Q: The target is a bacterial IclR family transcriptional regulator.

Target sequence: MRSTERDDRVSMIGRVDAVLGALGSRAETLGISEIARRTGIPKASTSRIVAELVEHGYLERTDAGVGLGLRLFELGGRAARPLDLRRLALVHMADLRGATGQTVHLAVLEGTEVVYIEILRSRSTPPLPSRVGGRVPAYATGVGKALLADLPPERLEAHLPERLVPVGPRTVTDRELLVRELAGIRERRISYEREESAPDVGCAAVAIRGEDGEPIAAISVSVHLGSADLAALGIAVATAANAIAREAAKARYRGAGGSARRRRQAR

Starting nanobody: DVQLVESGGGVVQPGGSLRLSCVASGYTISSSSMGWYRQAPGKEREKVAHIAIFGWTDYADSAKGRFTISRDESKNTVYLQMNSLRPEDTAAYYCRAHIFGSGLEYWGQGTLVTVSS

This is the structural model for those sequences.
């Protein structure tokens, strides 16, 4: 067997992606040697790639090292699907945060994870590590379980990892138990999560359904566990989810499965 | 290529301390759950400590109160501080990573800890 199939197949775009991904945490800066170590790219090649990325504004140099550049923020500001979704949802998220006093999340399902599209924070909710653009294993979150529960059963396995690794003290790590919980969520439409992604945090989440009946996103509130009635919060979240679903229908918004279809506009 | 390299093992007297290090390359540890496992000769590999993607930690009963898992993302490194060591802690200690998204898991080659007088 050719060893080149495993080692030499990393494209230039793949190397660029690895370099950008090495800056994995918020506000992180790294030296060239650390980027090379994290990516497995030789130091000389890493230095050249970083220099070009800095030249184009994808990275920036500071006294502390190399960090993500403003160009990435500019490009992220043009991503149609997450921005259209955010626009449709934002007023309803704000109303939900105002009514509950709690942190509100909007997330989409991507592979086995959720990606946060928008977060409206509250001081009443414990600090959370969630960030816009951040990822969390779907099976360990209220929003993720809401999305998973609404999938057709034949598509569920593609969105579950082989192993359900603990993320928080009460993460469901038994696959049979998780599937049973998802069936319950599908029936009642509200996902509850207690300490599955973090200690002392409770969450109520509801999937937002597109016109084709498939989930396009999920919205949630997060609380300090025991400080609020999660069932009552779940009803408020469901109301917001329904309002966003109506806005999405009016706008003819399409989720990930419909992204290839053209949006129809009056003209 | 993902690689985990453990260090810090050695011979120590009962009641002593060691700090194990696991340096990761080929990925960024902030995207993973990490753990320490150990295997004594003739025994099954067992979990010792786990640190989740957002910093929640969990320990085997045999390690609670004596061992502390931590990480330093700036050095792409996970540590196991082992205090009050006992002869039954003698084992090869392995670092393990679970990378979310891909679902891939990796193991280090191990570092030997011997607790004896």
């Amino acid at each position: 067997m050719r060893s080149t199939e495993r080692d030499d197949r990393v494209s230039m775009i793949g190397r660029v992606d690895a370099v950008l991904g090495a800056l994995g945490s918020r506000a992180e800066t790294l030296g060239i040697s650390e980027i090379a170590r994290r990516t497995g790219i030789p130091k000389a090649s890493t230095s050249r790639i970083v220099a070009e990325l800095v030249e184009h504004g994808y990275l920036e140099r500071t006294d502390a090292g190399v960090g993500l550049g403003l160009r990435l923020f500019e490009l992220g500001g043009r991503a149609a699907r997450p921005l259209d979704l955010r626009r449709l949802a934002l007023v309803h998220m704000a109303d939900l945060r105002g009514a509950t006093g709690q942190t509100v999340h909007l997330a989409v399902l991507e592979g086995t994870e959720v990606v946060y599209i928008e977060i409206l924070r509250s001081r009443s909710t414990p600090p959370l590590p969630s960030r816009v653009g951040g990822r969390v294993p779907a099976y360990a979150t209220g929003v993720g379980k809401a999305l998973l529960a609404d999938l057709p059963p034949e598509r569920l396995e593609a969105h579950l990892p082989e192993r359900l690794v603990p993320v928080g003290p009460r993460t469901v790590t038994d696959r049979e138990l998780l599937v049973r919980e998802l069936a319950g969520i599908r029936e009642r439409r509200i996902s509850y999560e207690r300490e599955e992604s973090a200690p002392d945090v409770g969450c109520a989440a509801v999937a937002i359904r597109g016109e084709d009946g498939e989930p396009i996103a999920a919205i949630s509130v997060s609380v300090h566990l025991g400080s609020a009635d999660l069932a009552a919060l779940g009803i408020a979240v469901a109301t917001a989810a329904n309002a966003i679903a109506r806005e999405a229908a009016k706008a003819r918004y399409r989720g990930a499965g419909g992204s290839a279809r053209r949006r129809r506009q009056a003209r | 290529d993902v690689q985990l390299v453990e260090s810090g093992g050695g011979v120590v007297q009962p009641g002593g301390s060691l700090r194990l290090s696991c340096v990761a390359s080929g990925y960024t540890i902030s995207s993973s759950s990490m753990g320490w496992y150990r295997q004594a000769p003739g025994k099954e590999r067992e979990k010792v400590a786990h640190i989740a993607i957002f910093g929640w930690t969990d320990y085997a009963d045999s390690a609670k109160g004596r061992f502390t898992i931590s990480r330093d993302e700036s050095k792409n490194t996970v540590y196991l501080q082992m205090n009050s060591l006992r002869p039954e802690d003698t084992a090869a200690y392995y670092c393990r990573a679970h990378i979310f998204g891909s679902g891939l898991e990796y193991w280090g080659q191990g570092t030997l800890v011997t607790v004896s007088s």

A: All structures and binding changes here are computed predictions, not experimental observations.

Q: Numbering each chain sequentially, what does E to D at position 105 in the binder's CDR3 do?

A: It is predicted to improve binding, and D105 joins the baseline. Glutamate both packed against the target's R163 and formed a salt bridge with it. The shorter aspartate keeps only the bridge, so the contacts alone don't explain the gain.

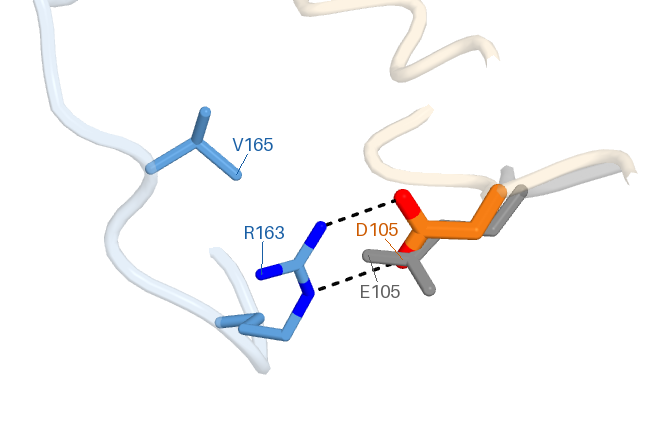
E to D at position 105 near target R163 and V165, with the old side chain gray, the new one orange and target residues blue. Throughout, dashed lines are the polar contacts of just the one model drawn; the text counts only contacts that most of the models share.

Q: What about G to E at position 101, also in CDR3?

A: The edit is predicted to be harmless but no help, so the baseline stays. Glycine only grazes the target's T112 and E113, and glutamate is similarly loose beside E113 and R263.

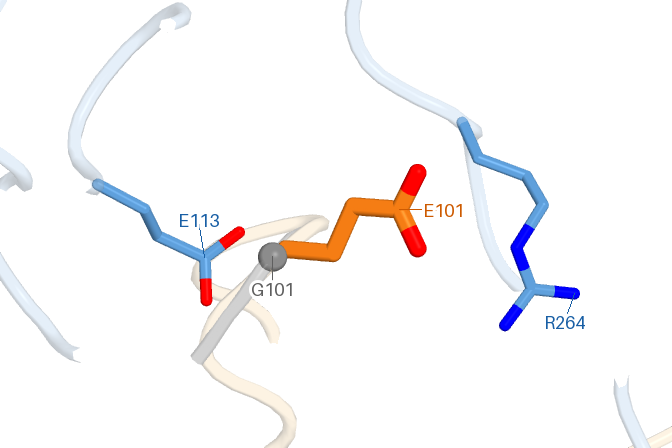
G to E at position 101, with target E113 and R264.

Q: And H to E at position 98, in the same loop?

A: This is predicted to impair binding and is dropped. Glutamate keeps histidine's packing on the target's V165 and adds a salt bridge to R163, which looks favorable. Elsewhere, binder T28 loses its packing on target R38, while binder S74 gains a backbone hydrogen bond to it. The cause of the setback is unclear.

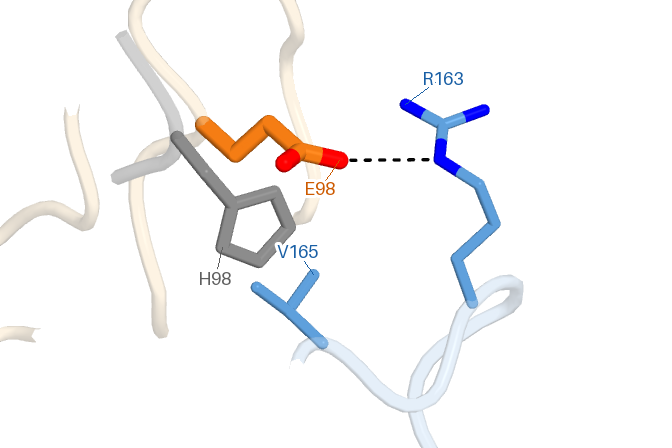
H to E at position 98, with target R163 and V165.

Q: How does W to L at position 56, in CDR2, fare?

A: It is predicted to be very harmful. Tryptophan lies against the target's P166, G168, P169 and P199. With leucine, the nanobody binds in another orientation, and position 56 meets target Q102 and S227. The broad ring probably helps hold the original arrangement.

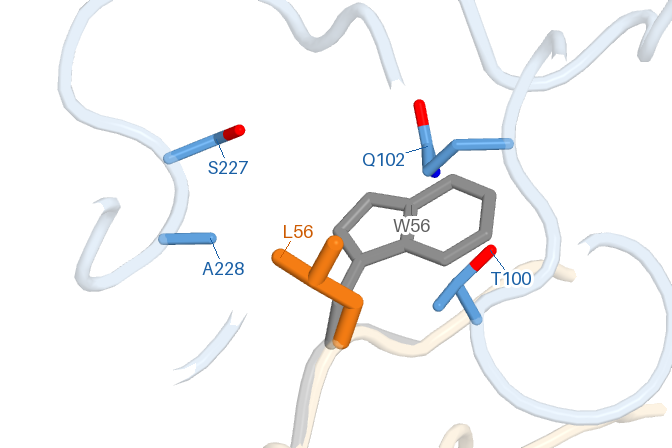
W to L at position 56, with the old binder overlaid on the new pose near target T100, Q102, S227 and A228.

Q: What happens with F to L at position 100, in CDR3?

A: Binding is predicted to be greatly impaired. Phenylalanine rests on the target's P137, V165 and V167, and its backbone hydrogen-bonds to T112. Leucine retains only P137, suggesting that it cannot span this nonpolar patch.

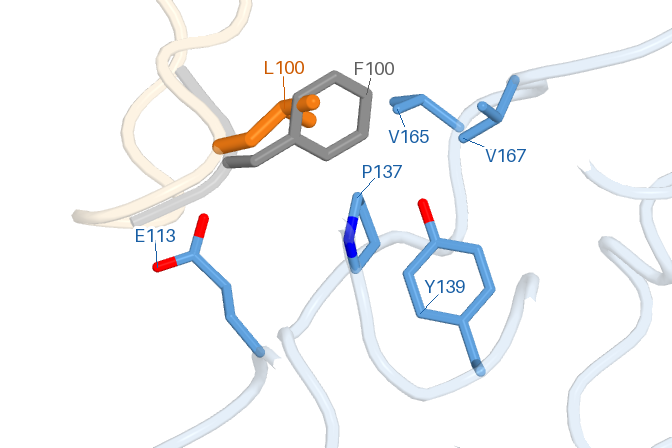
F to L at position 100, with target E113, P137, Y139, V165 and V167.

Q: And S to E at position 33, in CDR1?

A: That is predicted to be very harmful, leaving no reliable binding arrangement. Serine just brushes the target's V165 and P166, where a longer, charged side chain may lack room or water.

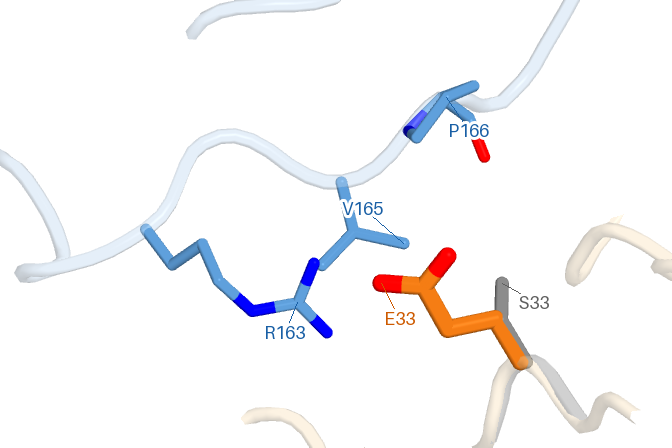
S to E at position 33, overlaid on the baseline pose near target R163, V165 and P166.

Q: What does H to G at position 98 do?

A: It is predicted to impair binding severely, and the nanobody's placement becomes uncertain. Glycine has no side chain to lay against the target's V165, and it may also loosen CDR3.

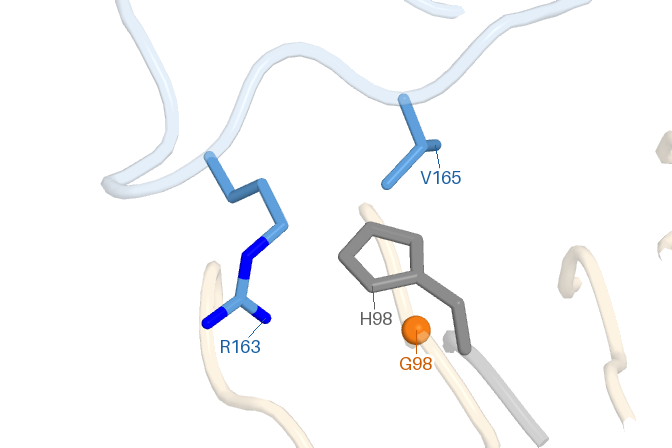
H to G at position 98, with target R163 and V165.

Q: How about A to G at position 52, in CDR2?

A: This step is predicted to be harmful. Alanine's methyl group sits against the target's V167, which glycine hardly reaches, so that small contact seems to matter. Binder F54 gains packing on target S197, but binder T28 loses a hydrogen bond to the backbone of target A22.

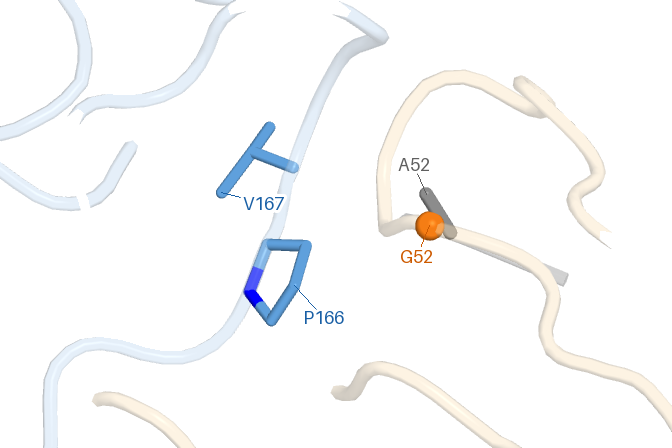
A to G at position 52, with target P166 and V167.

Q: What comes of D to S at position 105?

A: It is predicted to be highly harmful, with no dependable pose. Neutral serine cannot form the salt bridge to the target's R163 that both aspartate and glutamate make, so the negative charge appears important.

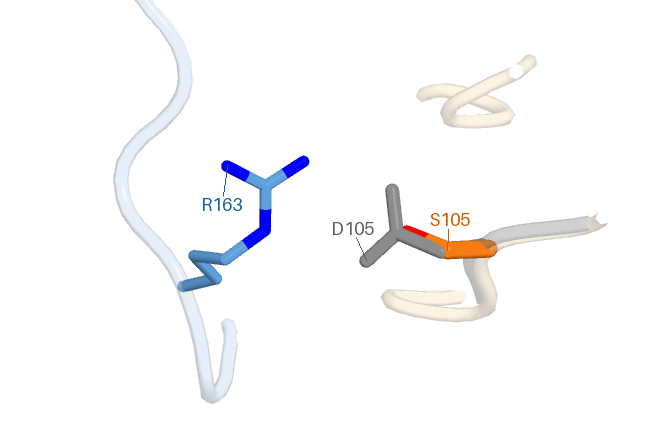
D to S at position 105, overlaid on the baseline pose near target R163.

Q: Suppose we combine S to T at position 31, A to N at 52, W to L at 56 and L to K at 104?

A: Together they are predicted to impair binding greatly. The nanobody shifts: N52 packs on the target's T100 and hydrogen-bonds to its backbone, whereas A52 met V167. L56 leaves the proline patch and skims target Q102 and S227. Binder positions 31 and 104 make no consistent contact before or after. L56 was damaging alone and may be enough to explain this.

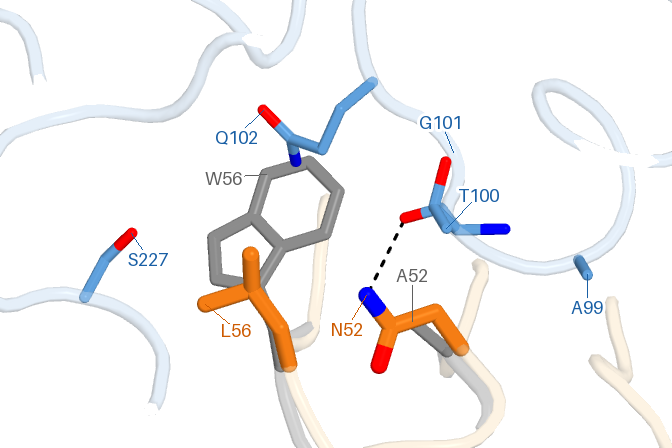
W to L at position 56 and A to N at 52, with the old binder overlaid on the new pose near target A99, T100, G101, Q102 and S227.

Q: What about F to V at position 100?

A: Valine is predicted to be harmful. Like leucine, it keeps the target's P137 but loses V165, V167 and the backbone bond to T112. Binder H98 now packs on and hydrogen-bonds to target R163, which may be why the penalty is smaller than with leucine.

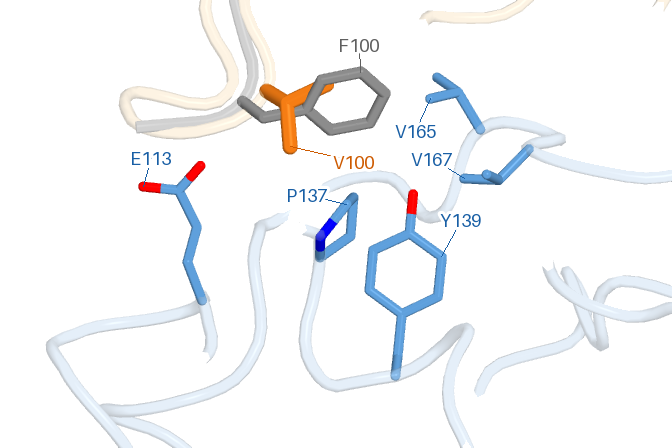
F to V at position 100, with target E113, P137, Y139, V165 and V167.

Q: And W to G at position 56?

A: Removing the side chain is predicted to impair binding drastically. No convincing pose remains, presumably because the ring that covered the target's P166, G168, P169 and P199 is gone.

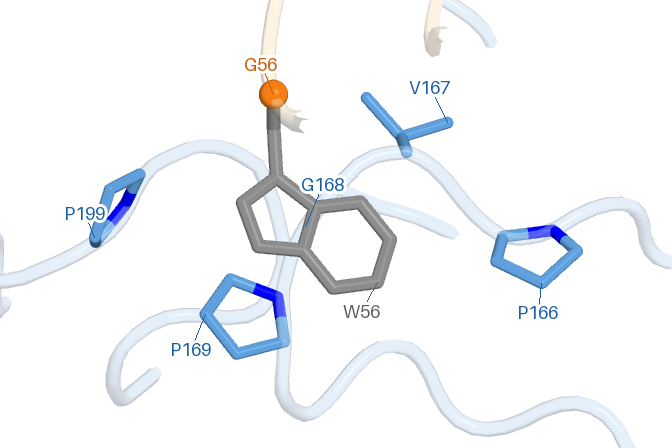
W to G at position 56, overlaid on the baseline pose near target P166, V167, G168, P169 and P199.

Q: How does W to Y at position 56 compare with the baseline?

A: It is predicted to impair binding, though less than leucine or glycine. Tyrosine holds the target's G168 and P169 but misses P166 and P199. Flat rings pack well on proline and glycine, and tryptophan's larger face seems to suit this surface best.

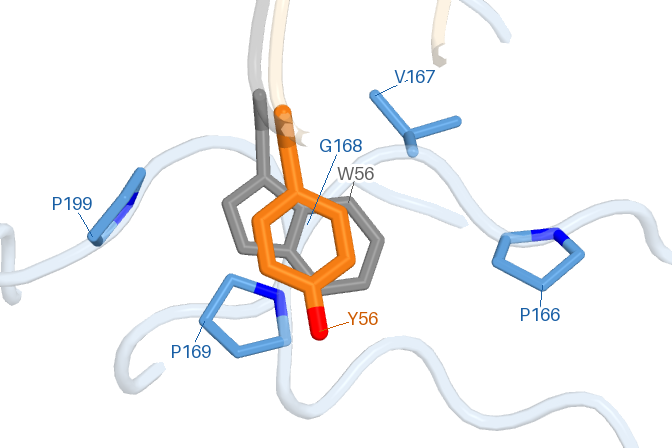
W to Y at position 56, with target P166, V167, G168, P169 and P199.

Q: What about G to L at position 26, I to M at 53, F to Y at 100 and G to E at 101 together?

A: The combination is predicted to be helpful and becomes the baseline. In CDR2, M53 packs on the target's V136, P137 and V167, where isoleucine only grazed V167. Y100 keeps phenylalanine's packing and adds a hydrogen bond to the backbone of target P166. The backbone bond to target T112 passes from position 100 to E101, which packs on target E113 despite their like charges.

In CDR1, L26 keeps its backbone bond to target R37 but not R38, which gains one from binder S74. Binder T28 and H50 lose their bonds to target A22 and P166, respectively. No single edit can take the credit, and E101 alone made little difference.

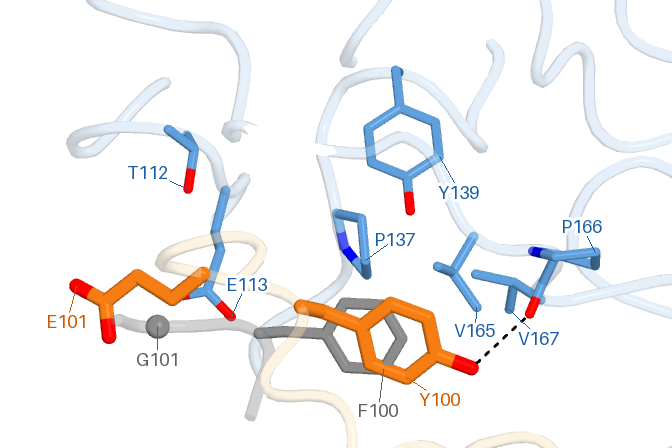
F to Y at position 100 and G to E at 101, with target T112, E113, P137, Y139, V165, P166 and V167.

Q: What does H to E at position 98 do on this baseline?

A: Here it is predicted to improve binding, and it is kept. As before, glutamate retains the target's V165 and adds a salt bridge to R163. This time binder Y27 also settles against target A18, G21 and A22, while L26 and Y27 lose backbone-to-backbone bonds with target R37 and R38, and T28 stops packing on R38. The same local contacts accompany opposite outcomes, so the edit's value seems to depend on the surrounding design.

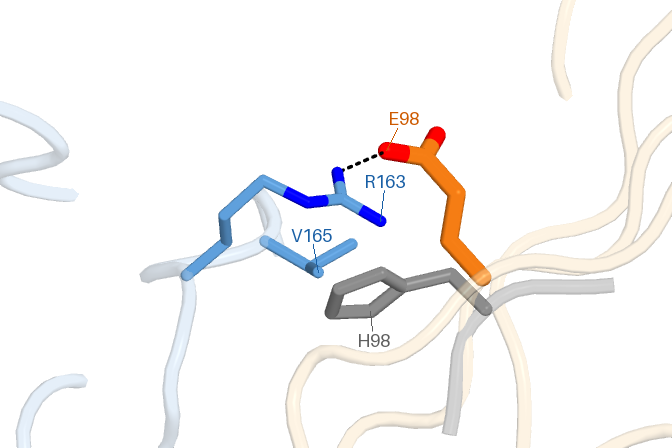
H to E at position 98, with target R163 and V165.

Q: And G to W at position 103, in CDR3?

A: It is predicted to be very harmful, and no pose can be trusted. Glycine's backbone hydrogen-bonds to the target's R163. Tryptophan may crowd that spot or disfavor the loop shape the bond needs.

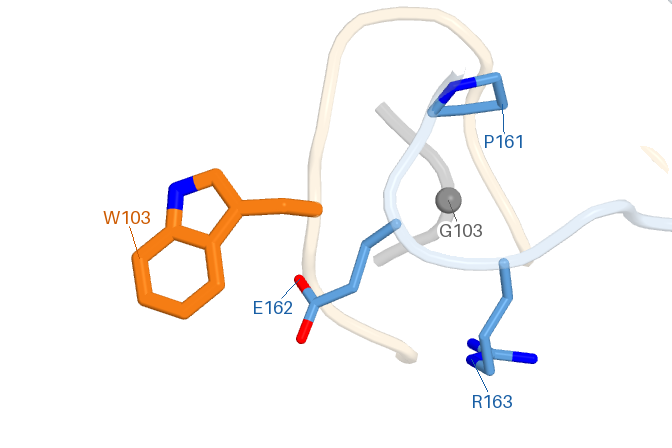
G to W at position 103, overlaid on the baseline pose near target P161, E162 and R163.

Q: How about Y to H at position 27, R to K at 96, S to P at 102 and L to F at 104?

A: This set is predicted to impair binding substantially. H27 gives up tyrosine's packing on the target's A18, G21 and A22 and its backbone bond to R38, which it now only brushes. K96 still puts positive charge near target R163, P102 keeps the backbone bond to target E162, and position 104 remains peripheral.

Elsewhere, binder M53 trades target V136 for V167, W56 replaces F54 on V167, L26 regains its bond to target R37, and Y100 loses its bond to target P166. Losing Y27 is a plausible cause, but no variant isolates it.

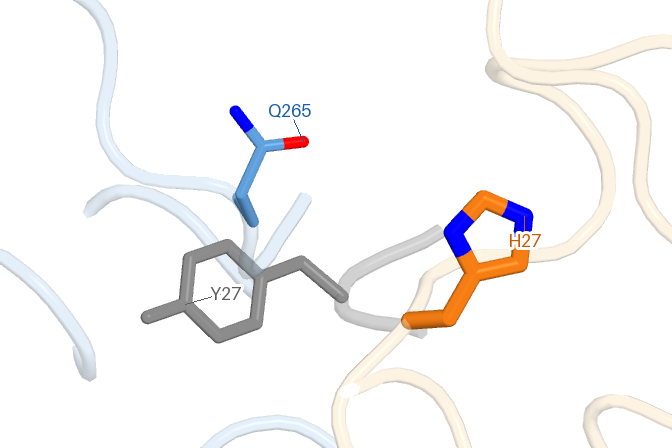
Y to H at position 27, with the old binder overlaid on the new pose near target Q265.

Q: Which design comes out best overall?

A: The one carrying L26, M53, E98, Y100, E101 and D105. It is predicted to bind far better than the start, with a confidently modelled interface.

Final sequence: DVQLVESGGGVVQPGGSLRLSCVASLYTISSSSMGWYRQAPGKEREKVAHIAMFGWTDYADSAKGRFTISRDESKNTVYLQMNSLRPEDTAAYYCRAEIYESGLDYWGQGTLVTVSS

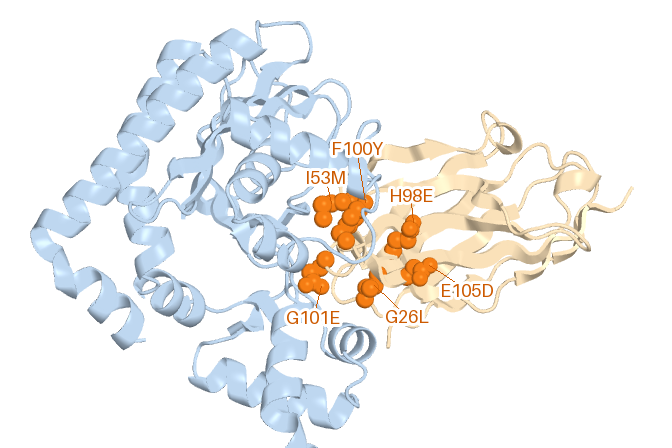
The final complex, with the target pale blue, the binder pale orange and side chains that differ from the start as orange spheres.

Q: What does this target want from a binder?

A: The predictions favor aromatic rings on its proline- and valine-rich loops: tryptophan at binder position 56 against target G168 and P169, and tyrosine or phenylalanine at 100 across P137, V165 and V167. Binder A52, M53 and F54 extend that nonpolar packing, while Y27 rests on a target helix at A18, G21 and A22.

They also favor negative charge facing target R163, from aspartate at binder position 105 and, in a suitable background, glutamate at 98. They argue against smaller side chains at 52, 56 and 100, glycine at 98, loss of charge at 105, and replacing the small S33 or G103 with something bulky.